# Designing an antibody against the copper chaperone CopZ

Target, CopZ from the Terrabacteria group: MESTIKIEGMTCKHCQMRVEKTLSSLDGVEKVTVDLEKGLAHVQSNTSLNETILKEKIDDAGYKVISIE

Starting antibody Fv, with heavy (HC) and light (LC) chains each numbered sequentially: VH: EVQLVESGGGLVQPGGSLRLSCAASGYTFSDYSRNWVRQAPGKGLEWVGRIITGAGYTQYSGKFKGRFTISADTSKNTAYLQMNSLRAEDTAVYYCARKEVGSPISFDVWGQGTLVTVSS VL: DIQMTQSPSSLSASVGDRVTITCRSSQSSDDLFFPPPIEWYQQKPGKAPKLLIYKSSILQSGVPSRFSGSGSGTDFTLTISSLQPEDFATYYCFQIEDDDFTFGQGTKVEIK

Computed backbone of the complex, before any changes:
Amino acid sequence: MESTIKIEGMTCKHCQMRVEKTLSSLDGVEKVTVDLEKGLAHVQSNTSLNETILKEKIDDAGYKVISIE
Amino acid sequence: EVQLVESGGGLVQPGGSLRLSCAASGYTFSDYSRNWVRQAPGKGLEWVGRIITGAGYTQYSGKFKGRFTISADTSKNTAYLQMNSLRAEDTAVYYCARKEVGSPISFDVWGQGTLVTVSS
Amino acid sequence: DIQMTQSPSSLSASVGDRVTITCRSSQSSDDLFFPPPIEWYQQKPGKAPKLLIYKSSILQSGVPSRFSGSGSGTDFTLTISSLQPEDFATYYCFQIEDDDFTFGQGTKVEIK
């Protein structure tokens, strides 16, 4: 399954790495690719992602989920 | 009016078990996590763990791995902290606090706390 | 693991004084340029903590404007511009980093 997540506040390479680590820690996530310029994270997973957990984990990291597609 | 009310505290011997409750009212249950924070007498605050109640997702401080379990009953709007193998250093006031999921605002509402005393 | 060290551990002040409390994060992550923001909590004896500031500098609703927060990186500051009688309390900073949910040890503000 593939999800595209728009994330506010991700402005540098270290921000990218932090978001990748956070999303990779979620159950069922297999691959995370961050497009820093577009503020997007592309997530490949073997299960549906729980939006509530995802939003909270990104918020914990100091960023904000704008949308999940 | 938003309220969190802890209960279930008391005196317990070392090695014993206790279950705390955090009953909530006045808000949409699934939009928030429930967090447990404790404070030993005369000491500072220590985060214990949380449940993201809409998802059933739990997370714990590494200091409590395997001894404490957090759960929730959505029909009763209540979160629980099950404490096993209690030790004297677990003596503390236990607070529950909520946090809105996906919001930068953190623990905005706290309960009054419930005292757990672990003593022979 | 992060550690949050507050300074001072306690202070005595008079009503009207400007009070500054510092919180320093040990930083165990690679995000030295954009570390997670912190929060500040106030706690009075026998009461639950109260959120004052989130995102390092944003006042929670209902918090008086004499409170302000600043800082970034490893060093954060809570300032009370003109101390009032109701501000005598213990103050805690709080940060989340890599599943480490950590309060500072607290700073007690007492009447001189």

All structures and outcomes here are computed predictions, plausible but untested by experiment.

## The HC CDR2 loop and the LC edge

Problem: What follows from swapping HC alanine 55 to serine?

Solution: The swap is predicted to weaken binding. HC Ala55 rests against target Ile53, and a hydroxyl may suit that nonpolar neighbor poorly, though the variant cannot be placed reliably.

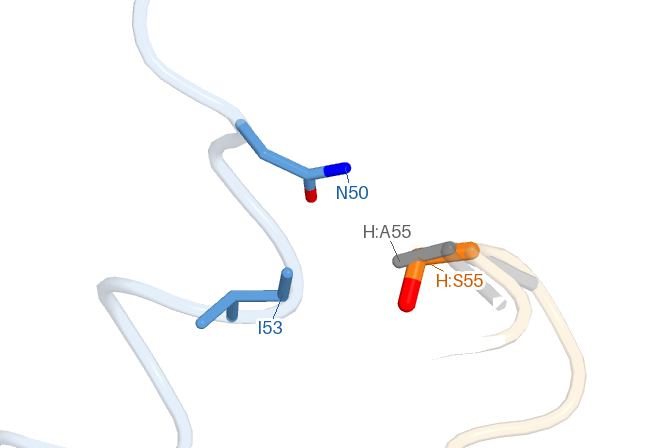
HC alanine 55 (gray) to serine (orange), with target Asn50 and Ile53 (blue). Dashes in these pictures mark polar contacts in a single prediction; the text follows the consensus of the predictions, so the two can differ.

Problem: How does HC glutamine 59 to serine fare alongside LC aspartate 30 to leucine?

Solution: The pair is computed to be unfavorable. In the parent, HC Gln59 grazes target Lys57, and LC Asp30 has a backbone hydrogen bond with target His14. The variant's position is uncertain, and neither swap can be blamed alone.

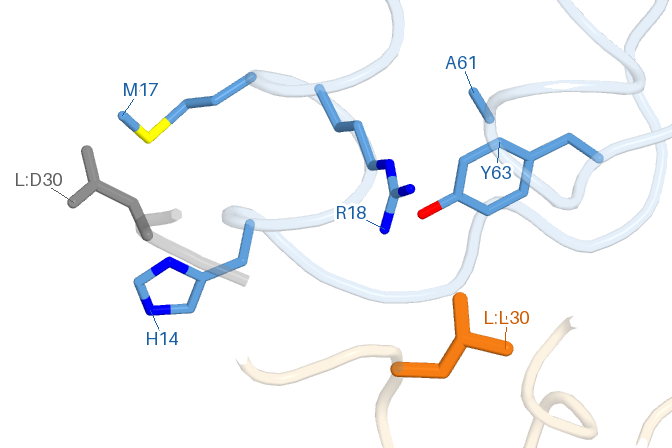
LC aspartate 30 to leucine, overlaid on the parent's pose, with target His14, Met17 and Arg18.

Problem: What about HC glutamine 59 to tyrosine?

Solution: This variant is predicted to bind more weakly. A bulky ring might fit poorly where glutamine skims target Lys57, but no dependable structure confirms this.

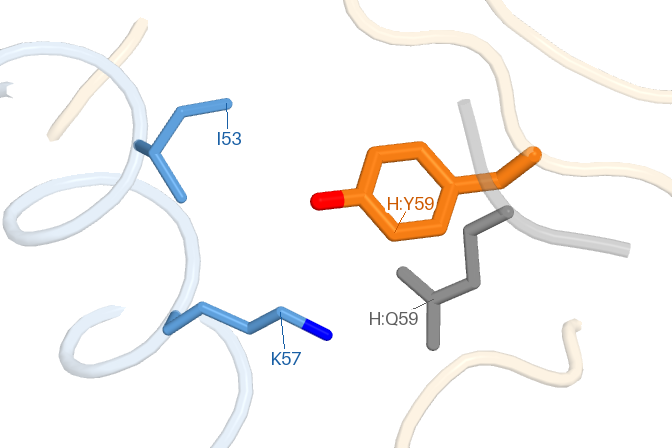
HC glutamine 59 to tyrosine, with target Ile53 and Lys57.

## The HC CDR3 and LC CDR1 loops

Problem: Does swapping HC glycine 102 to serine matter?

Solution: Predicted binding is essentially unchanged, so glycine stays. Both residues form a backbone hydrogen bond with target Glu56, which a small side chain apparently leaves undisturbed.

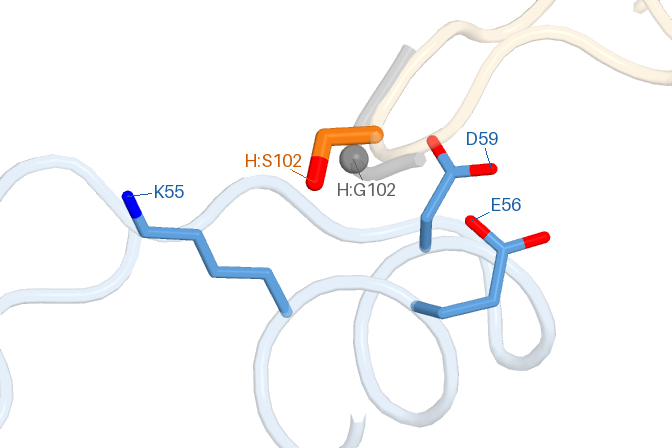
HC glycine 102 to serine, with target Lys55, Glu56 and Asp59.

Problem: What comes of LC aspartate 31 to leucine with LC glutamate 97 to proline?

Solution: The pair is computed to be neutral and is not kept. LC Leu31 still lies against target Arg18 but gives up aspartate's salt bridge to it and the contact with target His14. LC Pro97 loses glutamate's faint touch on Arg18. The salt bridge seems dispensable.

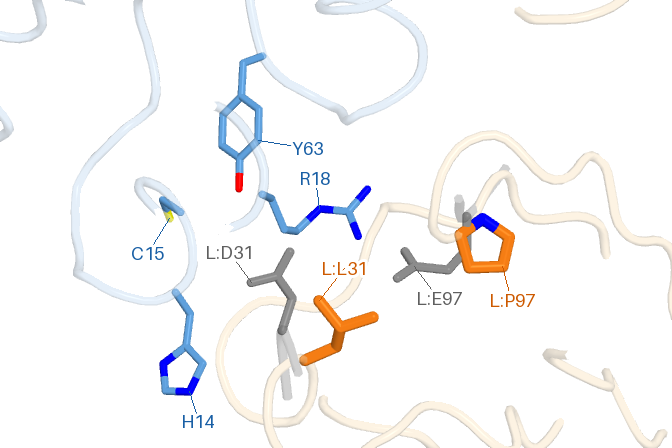
LC aspartate 31 to leucine and glutamate 97 to proline, with target His14 and Arg18.

Problem: And LC aspartate 31 to proline with LC proline 36 to leucine?

Solution: The modelled interface improves, and this variant becomes the parent. LC Pro31 makes no lasting target contact, while LC Leu36 takes over proline's packing against target Arg18. LC Phe34 moves from target Cys12 and Cys15 to Met17 and Arg18, and HC Ser33 replaces HC Gly102 in hydrogen bonding to target Glu56. Relocating a rigid proline may reshape the loop, but neither swap is tested alone.

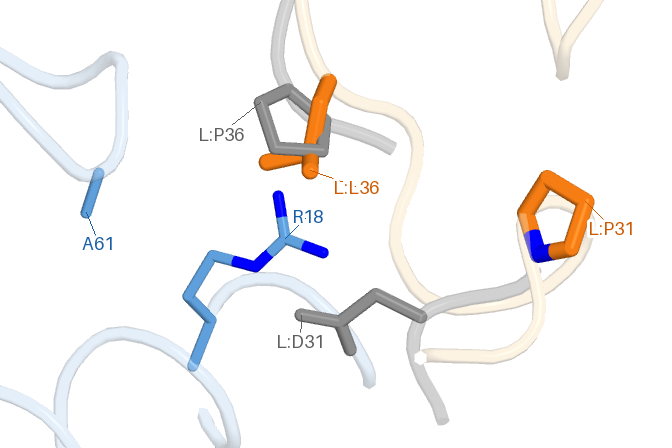
LC aspartate 31 to proline and proline 36 to leucine, with the old binder overlaid on the new pose, near target Arg18 and Ala61.

Problem: What is the effect of HC lysine 99 to histidine?

Solution: The swap is predicted to weaken binding greatly. HC Lys99 forms salt bridges with target Glu56 and Asp59. Histidine, shorter and mostly uncharged, probably cannot replace them, and the variant finds no reliable placement.

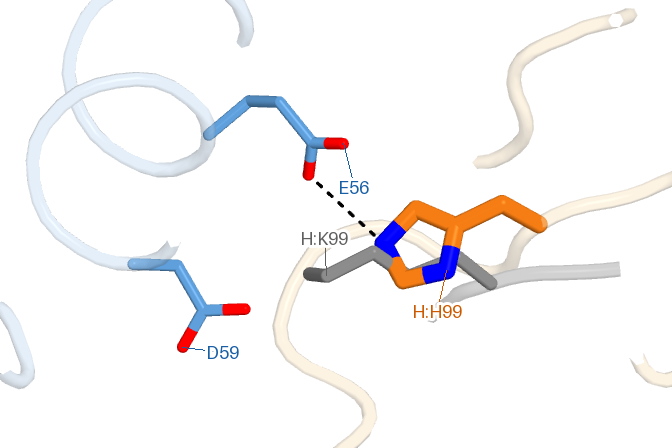
HC lysine 99 to histidine, with target Glu56 and Asp59.

Problem: How does HC proline 104 to glycine fare with LC phenylalanine 34 to leucine?

Solution: The variant is predicted to bind much more tightly and becomes the parent. HC Pro104 had no stable contact, whereas glycine forms a backbone hydrogen bond with target Asp59, and HC Gly102 regains its bond to target Glu56. LC Leu34 meets target His14 instead of Met17 and Arg18, while LC Leu32 picks up Met17. Glycine's flexibility and backbone NH may suit the acidic helix, though either swap could be responsible.

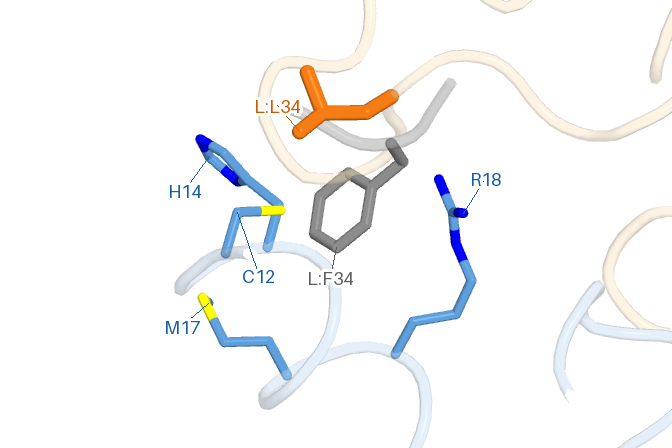
LC phenylalanine 34 to leucine, with target His14, Met17 and Arg18.

## The LC CDR3 and CDR1 loops

Problem: What happens with LC isoleucine 96 to proline plus LC aspartate 99 to glycine?

Solution: The modelled interface deteriorates sharply. LC Pro96 only brushes target Asp60, where isoleucine packed, and LC Gly99 loses the salt bridge to target Lys57. LC Asp98 also parts from target Lys21, and LC Leu36 from target Arg18, suggesting wider loop distortion.

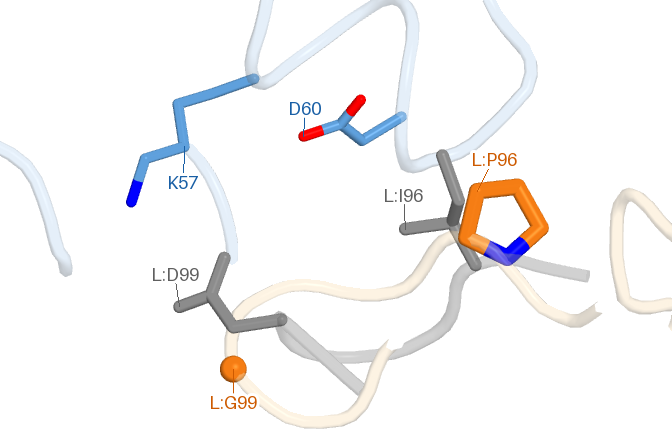
LC isoleucine 96 to proline and aspartate 99 to glycine, with target Lys57 and Asp60.

Problem: What does LC aspartate 98 to leucine do?

Solution: It is computed to be unfavorable. A salt bridge to target Lys21 is traded for packing against target Arg18. A greasy side chain may be a poor match for this basic patch.

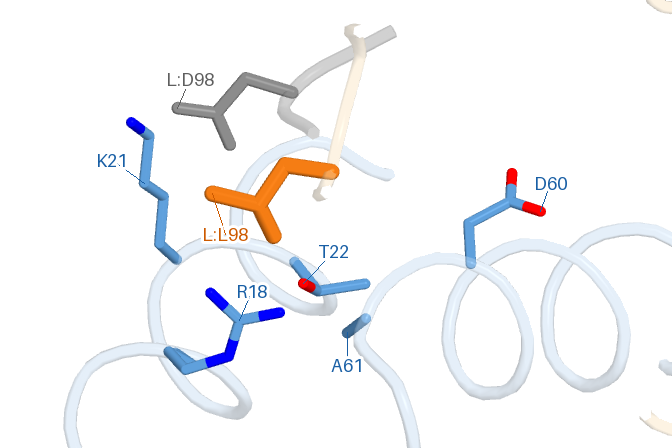
LC aspartate 98 to leucine, with target Arg18 and Lys21.

Problem: What about LC leucine 34 to isoleucine with LC aspartate 98 to asparagine?

Solution: Predicted binding holds level, and the parent stays. LC Ile34 leaves target His14 for Cys12 and Cys15, adding a backbone hydrogen bond with Arg18. LC Asn98 scarcely reaches target Lys21. Either a neutral polar residue suffices there, or isoleucine offsets the lost salt bridge.

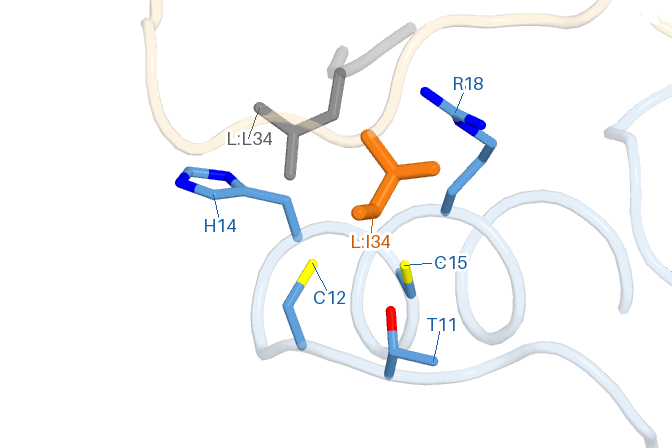
LC leucine 34 to isoleucine, with target Cys12, His14, Cys15 and Arg18.

Problem: Does LC leucine 32 to isoleucine make a difference?

Solution: The swap is computed to be neutral and is not adopted. The similarly hydrophobic isoleucine keeps the contact with target Met17 and adds His14, without evident benefit.

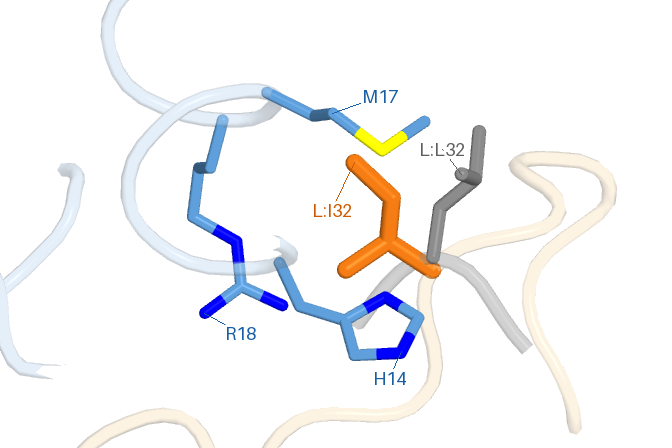
LC leucine 32 to isoleucine, with target His14 and Met17.

## Around target Asp59 and Cys15

Problem: What results from HC serine 103 to glutamine with HC glycine 104 to serine?

Solution: The variant is predicted to bind more weakly. HC Gln103 hydrogen bonds to target Lys64, where serine only grazed target Asp59. HC Ser104 keeps the backbone bond to Asp59 and adds one from its side chain. These gains do not explain the result, though LC Leu36 losing target Arg18 may contribute.

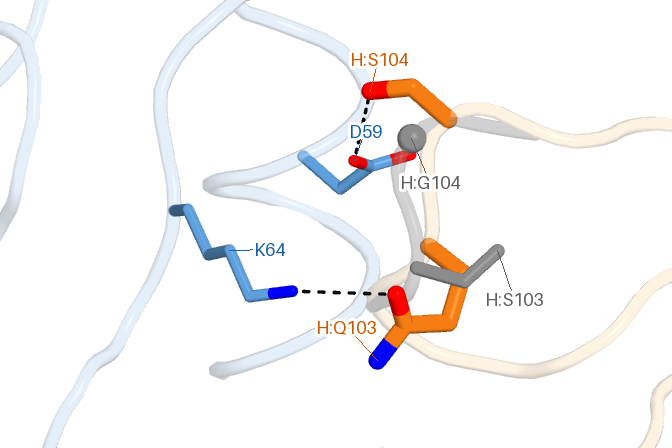
HC serine 103 to glutamine and glycine 104 to serine, with target Asp59 and Lys64.

Problem: How does LC leucine 34 to glutamine fare?

Solution: The modelled interface is about as good as before, so leucine stays. Glutamine exchanges target His14 for Cys15 and a backbone hydrogen bond with Arg18. This position seems to accept both polar and aliphatic side chains.

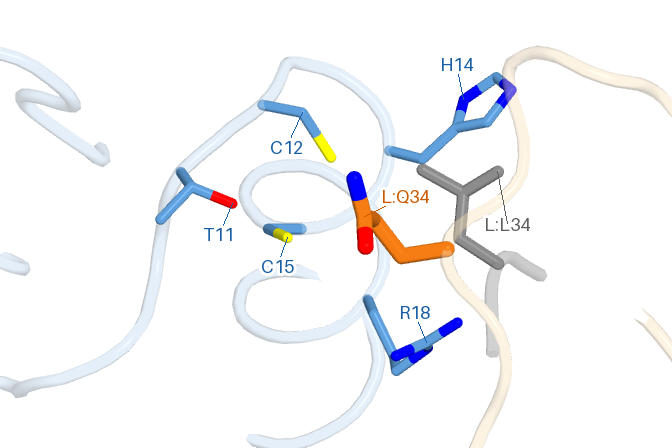
LC leucine 34 to glutamine, with target His14, Cys15 and Arg18.

Problem: What follows from HC serine 106 to arginine?

Solution: The swap is predicted to strengthen binding and is kept. Serine had no persistent contact, whereas arginine hydrogen bonds to the backbone of target Asp59 and Asp60. Its reach and positive charge probably suit this acidic stretch. LC Leu34 also shifts from target His14 to Cys15.

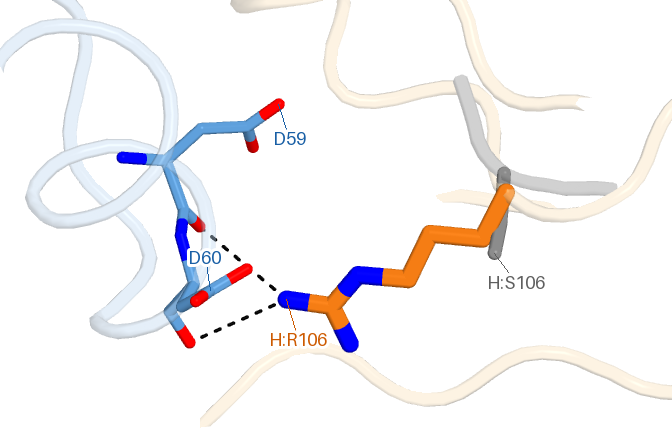
HC serine 106 to arginine, with target Asp59 and Asp60.

## The interface as a whole

The best design carries HC Gly104 and Arg106 with LC Pro31, Leu34 and Leu36, and is predicted to bind much more tightly than the starting Fv.

Its sequence: VH: EVQLVESGGGLVQPGGSLRLSCAASGYTFSDYSRNWVRQAPGKGLEWVGRIITGAGYTQYSGKFKGRFTISADTSKNTAYLQMNSLRAEDTAVYYCARKEVGSGIRFDVWGQGTLVTVSS VL: DIQMTQSPSSLSASVGDRVTITCRSSQSSDPLFLPLPIEWYQQKPGKAPKLLIYKSSILQSGVPSRFSGSGSGTDFTLTISSLQPEDFATYYCFQIEDDDFTFGQGTKVEIK

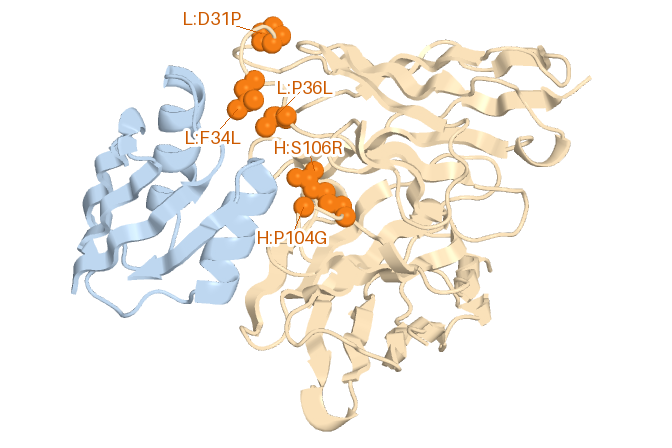
The final complex, with the target pale blue, the binder pale orange and side chains that differ from the start as orange spheres.

The predictions favor long, positive side chains at HC 50, 99 and 106, facing the target's acidic Glu56, Asp59 and Asp60. Backbone hydrogen bonds from HC 102 to 104 support them, with glycine at 104 in the best combination. HC Ala55 and Tyr57 cover target Ile53, and LC Ile96 lies against target Asp60.

Opposite the target's basic residues, the favored design has aspartates at LC 98 and 99 for Lys21 and Lys57, and nonpolar LC Leu36 against Arg18. LC 31, 32 and 34 tolerate some variation.

The predictions argue against serine at HC 55, tyrosine at HC 59, leucine at LC 98 and enlarging HC 103 and 104 together. They most strongly disfavor histidine at HC 99, and LC Pro96 combined with Gly99.